A helical minibinder against a Muribaculaceae sigma-70 factor

The target is an RNA polymerase sigma-70 factor from Muribaculaceae, a member of the family that directs bacterial RNA polymerase to promoters. The site lies toward the C-terminal end of the sequence shown, on a mostly helical surface where nonpolar side chains sit beside several arginines. The binder is a helical miniprotein of 67 residues.

Target sequence: MDISDSRLLNLMQRGDTDALGVLYVRYSAQVRNFAMGFLQNEGDADDVTHDVFVNLWQQRDEISDIESLKAYLFTMTRNAIFSIFRHRRIAETYMAAAIYNSEEASSETEEKITTTDLLELVQLTIDSMPEQRRRIFTMNRFDHLTYDEIAGALGISRKTVEYHMSQALARLRKISRHIHLLL

Starting binder sequence: MDPEDREELIREAERDLAIYLRILSKLQEERQSPDFPPEDEDRYDLVYSIIREFAEDDLEKIRELRR

Computed backbone of the complex, before any changes:
């Protein structure tokens, strides 16, 4: 039961598919929960989870000198999530996808989130919102308009402004709760 | 509410709060660096205000759960 990640990786490199199965049992729920925090779609989260472990198997011989297989898996998961956002024509997030660059895969501090990662995750989340919600959120947080000012400017009720702000903040909070998986 | 369930909710809120406080401290430290790019000010203000709101929510939740 307590076979180390390093030993499991070695067994996989020798062709042992049971070792992949042990890693799947060990980490798949955490990978899936992380993906759900961003994608909010069970099918997509399942697809990301399976793709991560398939890629781990396929790349097993190219993996060496990693300090934490867990951190490696979550880097793969983050990259898969960004790939889905790019595929869905979230064009505004292509600049945010610059953090998709391998600099985040530094071996210096595994499982730690950087300020840059957080800023990009927040921006990606804002960019993925429905257009009216994103507009309302931006008017409040960047232009510093009150809810009444936004309602007046857009010709909608204050209650509608409150609803969109509540939904935007709830999504951002859900993502922030998954940060502990990287810390 | 079952006392064990209450204690678990408190521990969850405390864990989240600790994460948010570390993030707020890190954001403030970086903003005060001489090398801080002025073009990043608005992004840091945005994230700081959001994370601060989450930290305040968790503080209030802990207070309510403890009475």
């Amino acid at each position: 039961m307590d076979i180390s990640d390093s030993r499991l990786l070695n067994l996989m490199q020798r062709g042992d598919t049971d070792a992949l199965g042990v890693l799947y049992v060990r980490y798949s729920a955490q990978v899936r929960n992380f993906a759900m925090g961003f994608l909010q779609n069970e099918g997509d989260a399942d697809d990301v989870t399976h793709d991560v472990f398939v890629n781990l198997w396929q790349q097993r011989d190219e993996i060496s000198d990693i300090e934490s297989l867990k951190a490696y898996l979550f880097t793969m998961t983050r990259n898969a999530i960004f790939s889905i956002f790019r595929h869905r024509r979230i064009a505004e997030t292509y600049m945010a996808a610059a953090i998709y660059n391998s600099e985040e895969a530094s071996s210096e501090t595994e499982e730690k989130i950087t300020t840059t990662d957080l800023l990009e995750l927040v921006q990606l989340t804002i960019d993925s919102m429905p257009e009216q919600r994103r507009r309302i959120f931006t008017m409040n947080r960047f232009d510093h308009l009150t809810y009444d000012e936004i309602a007046g400017a857009l010709g909608i009720s204050r209650k509608t402004v409150e609803y969109h702000m509540s939904q935007a903040l709830a999504r951002l909070r859900k993502i922030s709760r998954h940060i502990h998986l990287l810390l | 509410m079952d006392p064990e369930d209450r204690e678990e909710l408190i521990r969850e809120a405390e864990r989240d709060l600790a994460i948010y406080l570390r993030i707020l401290s890190k954001l403030q430290e970086e903003r005060q660096s001489p090398d801080f790019p002025p073009e990043d000010e608005d992004r840091y203000d945005l994230v700081y205000s959001i994370i601060r709101e989450f930290a305040e929510d968790d503080l209030e939740k802990i207070r309510e759960l403890r009475r």

All structures here are modelled, and every binding outcome is a prediction drawn from them rather than a measurement. Each variant carries one mutation and is compared with the template, the best design up to that point.

In the starting model, the binder's first helix reaches target T115, S176 and H180. Its second helix lies across target L118, L119, V122, F137, F142 and L172, while binder E53 forms a salt bridge with target R141, and binder D57 and D58 pair with target R173.

The R22S variant's predicted affinity probably stays level with the template's. Binder R22, on the first helix, only grazes target L183, and the much shorter serine makes no lasting contact. The pose shifts, but the arginine seems to have offered little to lose. The starting design remains the template.

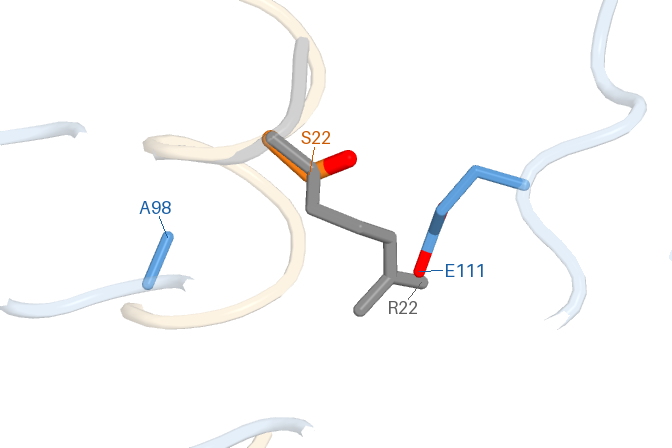
R22S near target A98 and E111, with the old binder laid onto the new pose, the old side chain in gray, the new one in orange and target residues in blue. Each close-up shows one of several predicted models, with close polar atoms joined by dashes; the text goes by what most predictions agree on, which may be fewer bonds.

I51F is a predicted improvement on the template. Binder I51, on the second helix, has no consistent partner on the target, whereas phenylalanine reaches target L118 and S176. The binder settles into a different pose, in which its Y20 and F54 no longer touch S176. The larger ring plausibly spans a gap that isoleucine leaves open, burying nonpolar surface, although the rearrangement may also contribute. I51F is carried forward.

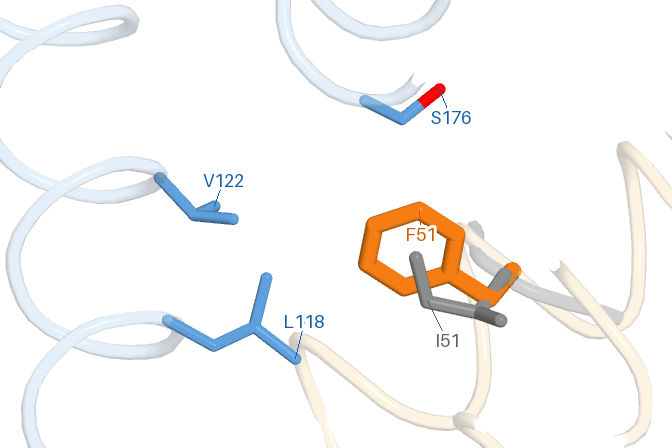
I51F with target L118, V122 and S176.

Under F54Y, the modelled affinity moves downward. Binder F54, on the second helix, nestles against target L169, L172 and R173, and with tyrosine there the model cannot place the binder reliably. Tyrosine adds only a hydroxyl, so one inference is that this largely nonpolar patch lacks the room or the hydrogen-bond partner for it. The template keeps F54.

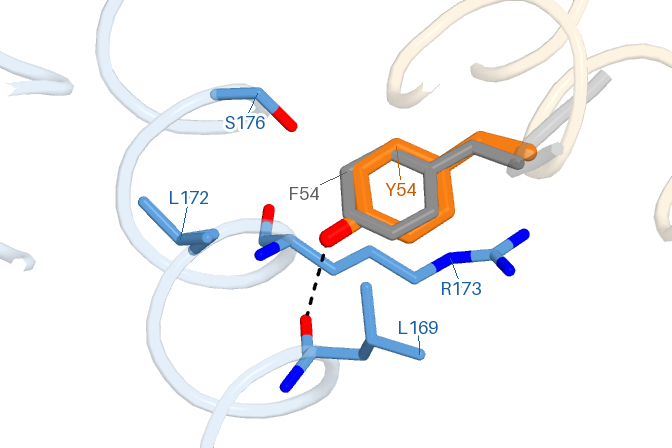
F54Y with target L169, L172, R173 and S176.

The R43Q variant's computed affinity is probably on a par with the template's. Binder R43, on the second helix, rests against target L119, and glutamine does the same. A leucine can use the methylene groups of either side chain, which suggests that the positive charge matters little here. The mutation is not retained.

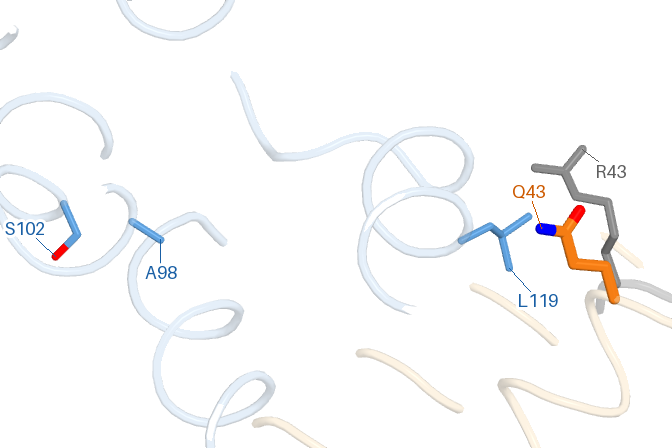
R43Q with target A98, S102 and L119.

D45N ranks as an improvement in predicted binding. Neither aspartate nor asparagine at this position on the binder's second helix stays in touch with the target, but the interface changes elsewhere. Binder Y20 regains target S176, binder R22 forms a hydrogen bond to the backbone of target L183, and binder L27 meets target L118. Meanwhile, binder E30 loses its hydrogen bond to target T115, and binder Y44 leaves target T115 and L119. Removing a negative charge may subtly alter how the helices sit, but no direct contact explains the gain. D45N joins I51F in the template.

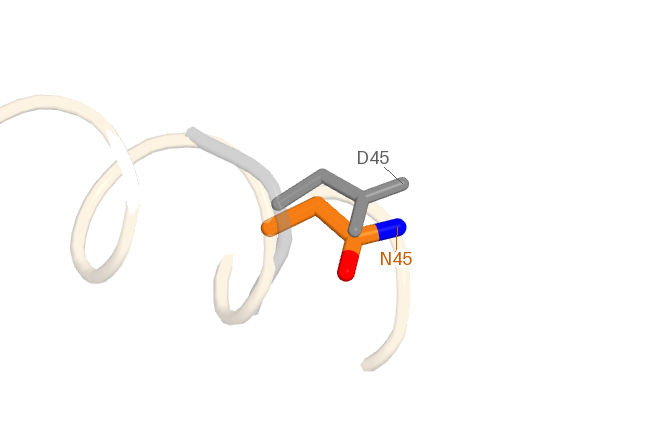
D45N, with no target residue close enough to be drawn.

With I23V, the expected affinity falls. Binder I23, on the first helix, fits against target S176 and I179, while valine, one carbon smaller, only brushes target L118, I179 and L183. Binder F51 gains a contact with target I179 but gives up target V122. The isoleucine probably fills a space that valine leaves loose, and the template retains it.

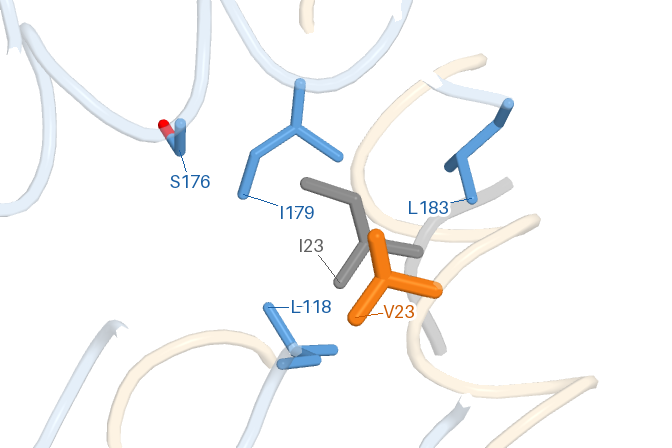
I23V with target L118, S176, I179 and L183.

The F54E variant's predicted affinity sinks far below the template's. Where the binder's phenylalanine sits against target L169, L172 and R173, glutamate yields no dependable bound arrangement. An acid might seem a natural partner for R173, but it removes the ring and would put a charge beside leucines, where shedding water is costly. The mutation is discarded.

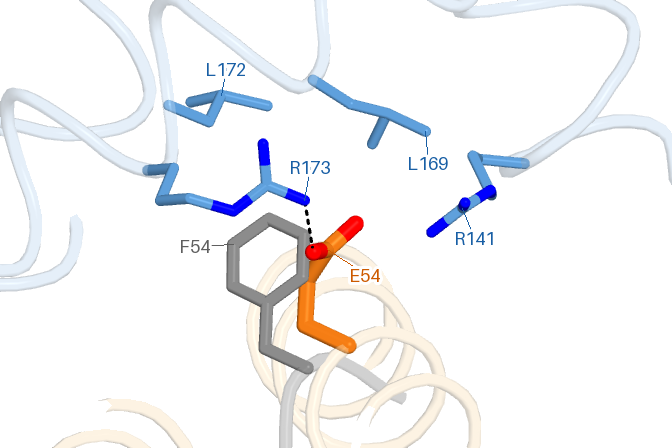
F54E with target R141, L169, L172 and R173.

R22K represents no appreciable change in computed binding. In the current template, binder R22 both leans on target L183 and hydrogen-bonds to its backbone. Lysine keeps the side-chain contact and drops the hydrogen bond. That bond, at the very end of the target chain, is probably exposed to water and worth little. R22 stays.

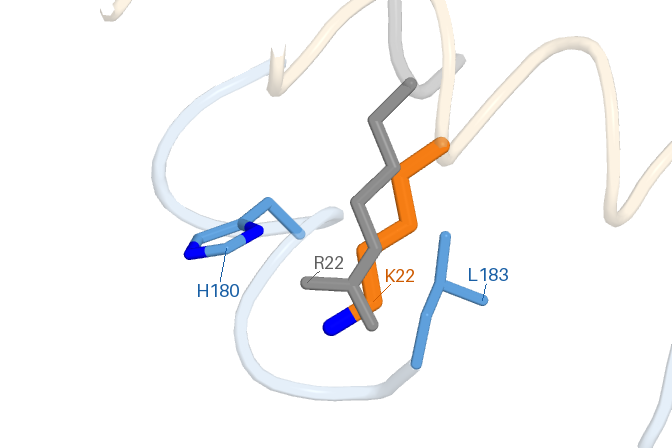
R22K with target H180 and L183.

Under F54D, the modelled affinity drops steeply. The binder's ring is again lost from target L169, L172 and R173, and no trustworthy docking emerges. Aspartate is shorter than glutamate and just as charged, so it presumably covers the leucines no better. The template is unchanged.

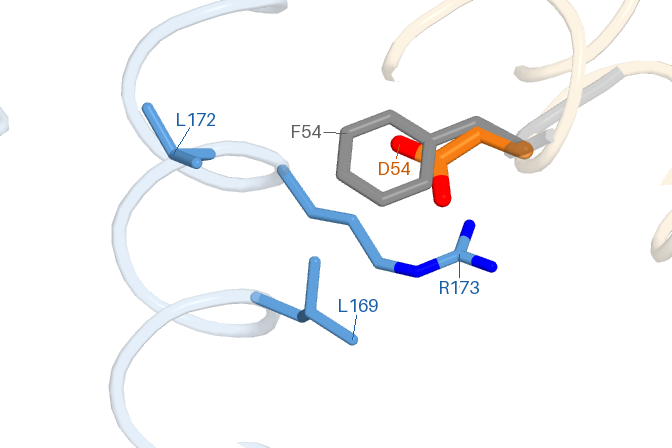
F54D laid onto the earlier design's pose, with target L169, L172 and R173.

The I19R variant's predicted affinity probably falls below the template's. Binder I19, on the first helix, lies against target R177 and H180, and arginine retains only R177. Binder Y20 trades its packing against target S176 for a hydrogen bond, and binder R22 loses its bond to the target L183 backbone. The likely costs are the lost cover over H180 and a positive charge placed next to a target arginine. I19 is kept.

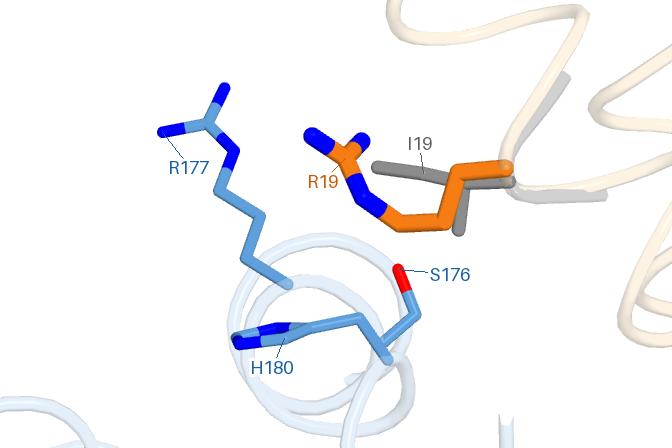
I19R with target S176, R177 and H180.

L46V is a large predicted improvement on the template. Binder L46, on the second helix, contacts target R141 and F142, and valine has the same partners, so the contacts do not account for the gain. The shorter branched side chain may fit with less crowding and let the helix sit more snugly, but this is conjecture. L46V is carried forward with I51F and D45N.

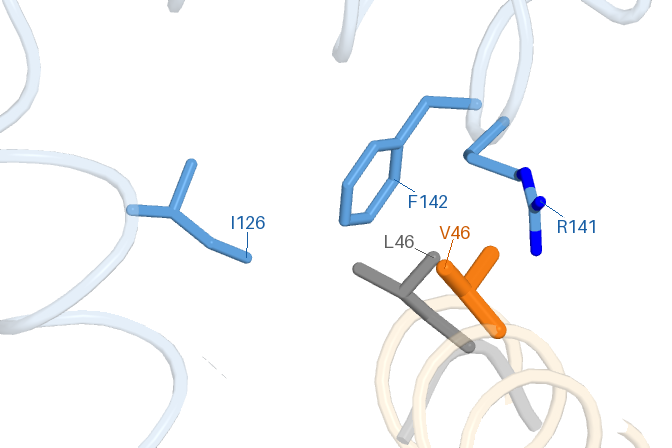
L46V with target I126, R141 and F142.

With K26L, the computed affinity declines. Binder K26, on the first helix, lies along target L118 and L183. Leucine makes only glancing contact with those residues and with target I113, T114 and T115, and binder I23 loses target S176. Lysine's long, flexible chain may supply nonpolar contact while leaving its charged tip in water, a reach that leucine cannot match. The template keeps K26.

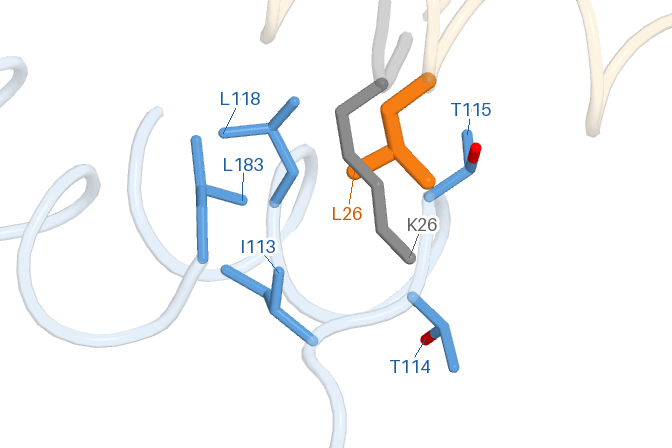
K26L with target I113, T114, T115, L118 and L183.

The L27M variant's predicted affinity probably matches the template's. Binder L27, on the first helix, meets target L118 and L119, whereas methionine meets T115 and L118 in a shifted pose. Binder K26 gains a hydrogen bond to the backbone of target I113, binder K26 and E30 both touch target T114, and binder I23 leaves target S176. These gains and losses appear to cancel, and L27 is retained.

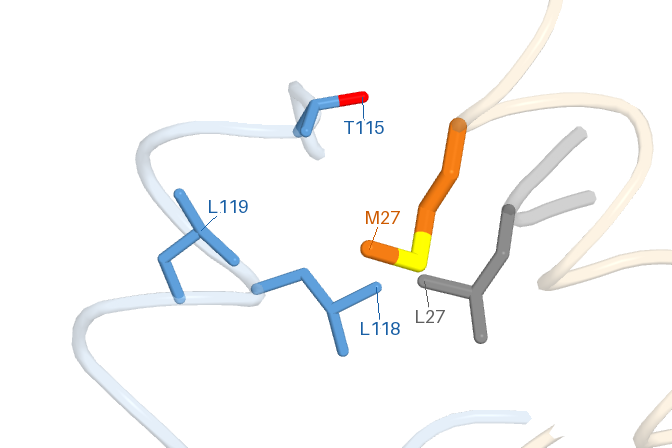
L27M with target T115, L118 and L119.

R22Q brings no real change in modelled binding. Glutamine exchanges the binder arginine's contacts with target L183 for a hydrogen bond to target H180, and binder R43 slips off target L119. Together with the serine and lysine variants, this suggests a peripheral position that accepts quite different polar side chains. The mutation is not adopted.

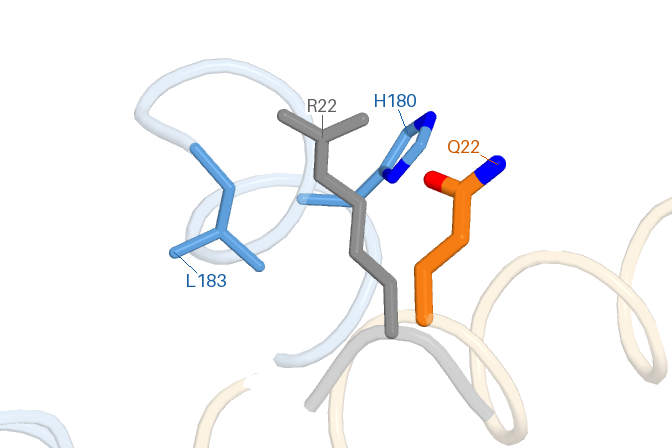
R22Q with target H180 and L183.

Under F54L, the predicted affinity moves sharply downward. The binder's leucine still touches target L169 and R173 but fails to reach L172, and a new contact between binder R22 and target H180 does not compensate. Nonpolar character alone is evidently insufficient. All the substitutions here fit the inference that the patch needs a broad, uncharged ring, with tyrosine, the closest match, suffering least. F54 stays.

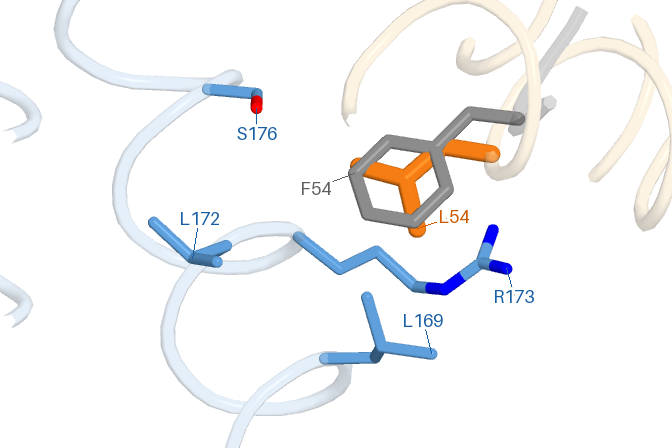
F54L with target L169, L172, R173 and S176.

The best design overall therefore combines D45N, L46V and I51F. Its predicted binding is far better than that of the starting design, and its interface is modelled with confidence.

Final binder sequence: MDPEDREELIREAERDLAIYLRILSKLQEERQSPDFPPEDEDRYNVVYSIFREFAEDDLEKIRELRR

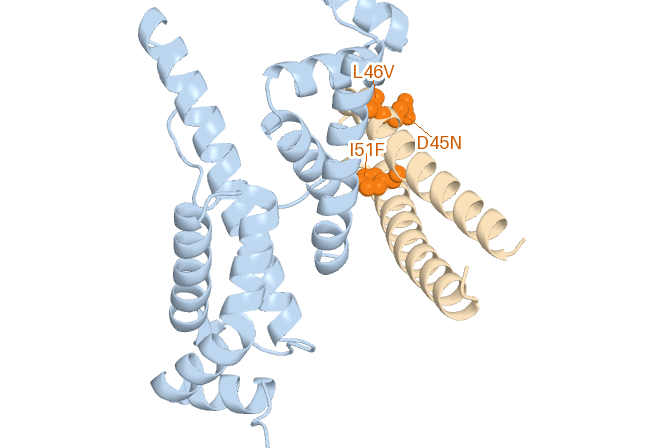
The whole final complex, with the target in pale blue, the binder in pale orange and the side chains that differ from the start as orange spheres.

Against this target, the predictions favor a closely fitted nonpolar core. On the binder's second helix, that means F54 against target L169, L172 and R173, a large ring at position 51, which ends up against target V122, and the compact V46 against target R141 and F142. On the first helix, they favor I19 over target H180, I23 against target S176 and I179, and the long K26 beside target L118 and L183. Neutral asparagine is preferred to aspartate at binder position 45, although it lies off the interface.

The final model also places binder V47 against target L119 and V122, and binder I50 against target F137 and L172. Around this core, binder D16, E53 and D57 form salt bridges with target R177, R141 and R173, respectively, though none of these positions is tested by mutation. Binder positions 22, 27 and 43 tolerate the substitutions tried. What the predictions disfavor is replacing F54, above all with an acid or a leucine, shortening I23, putting arginine at position 19, or exchanging K26 for leucine.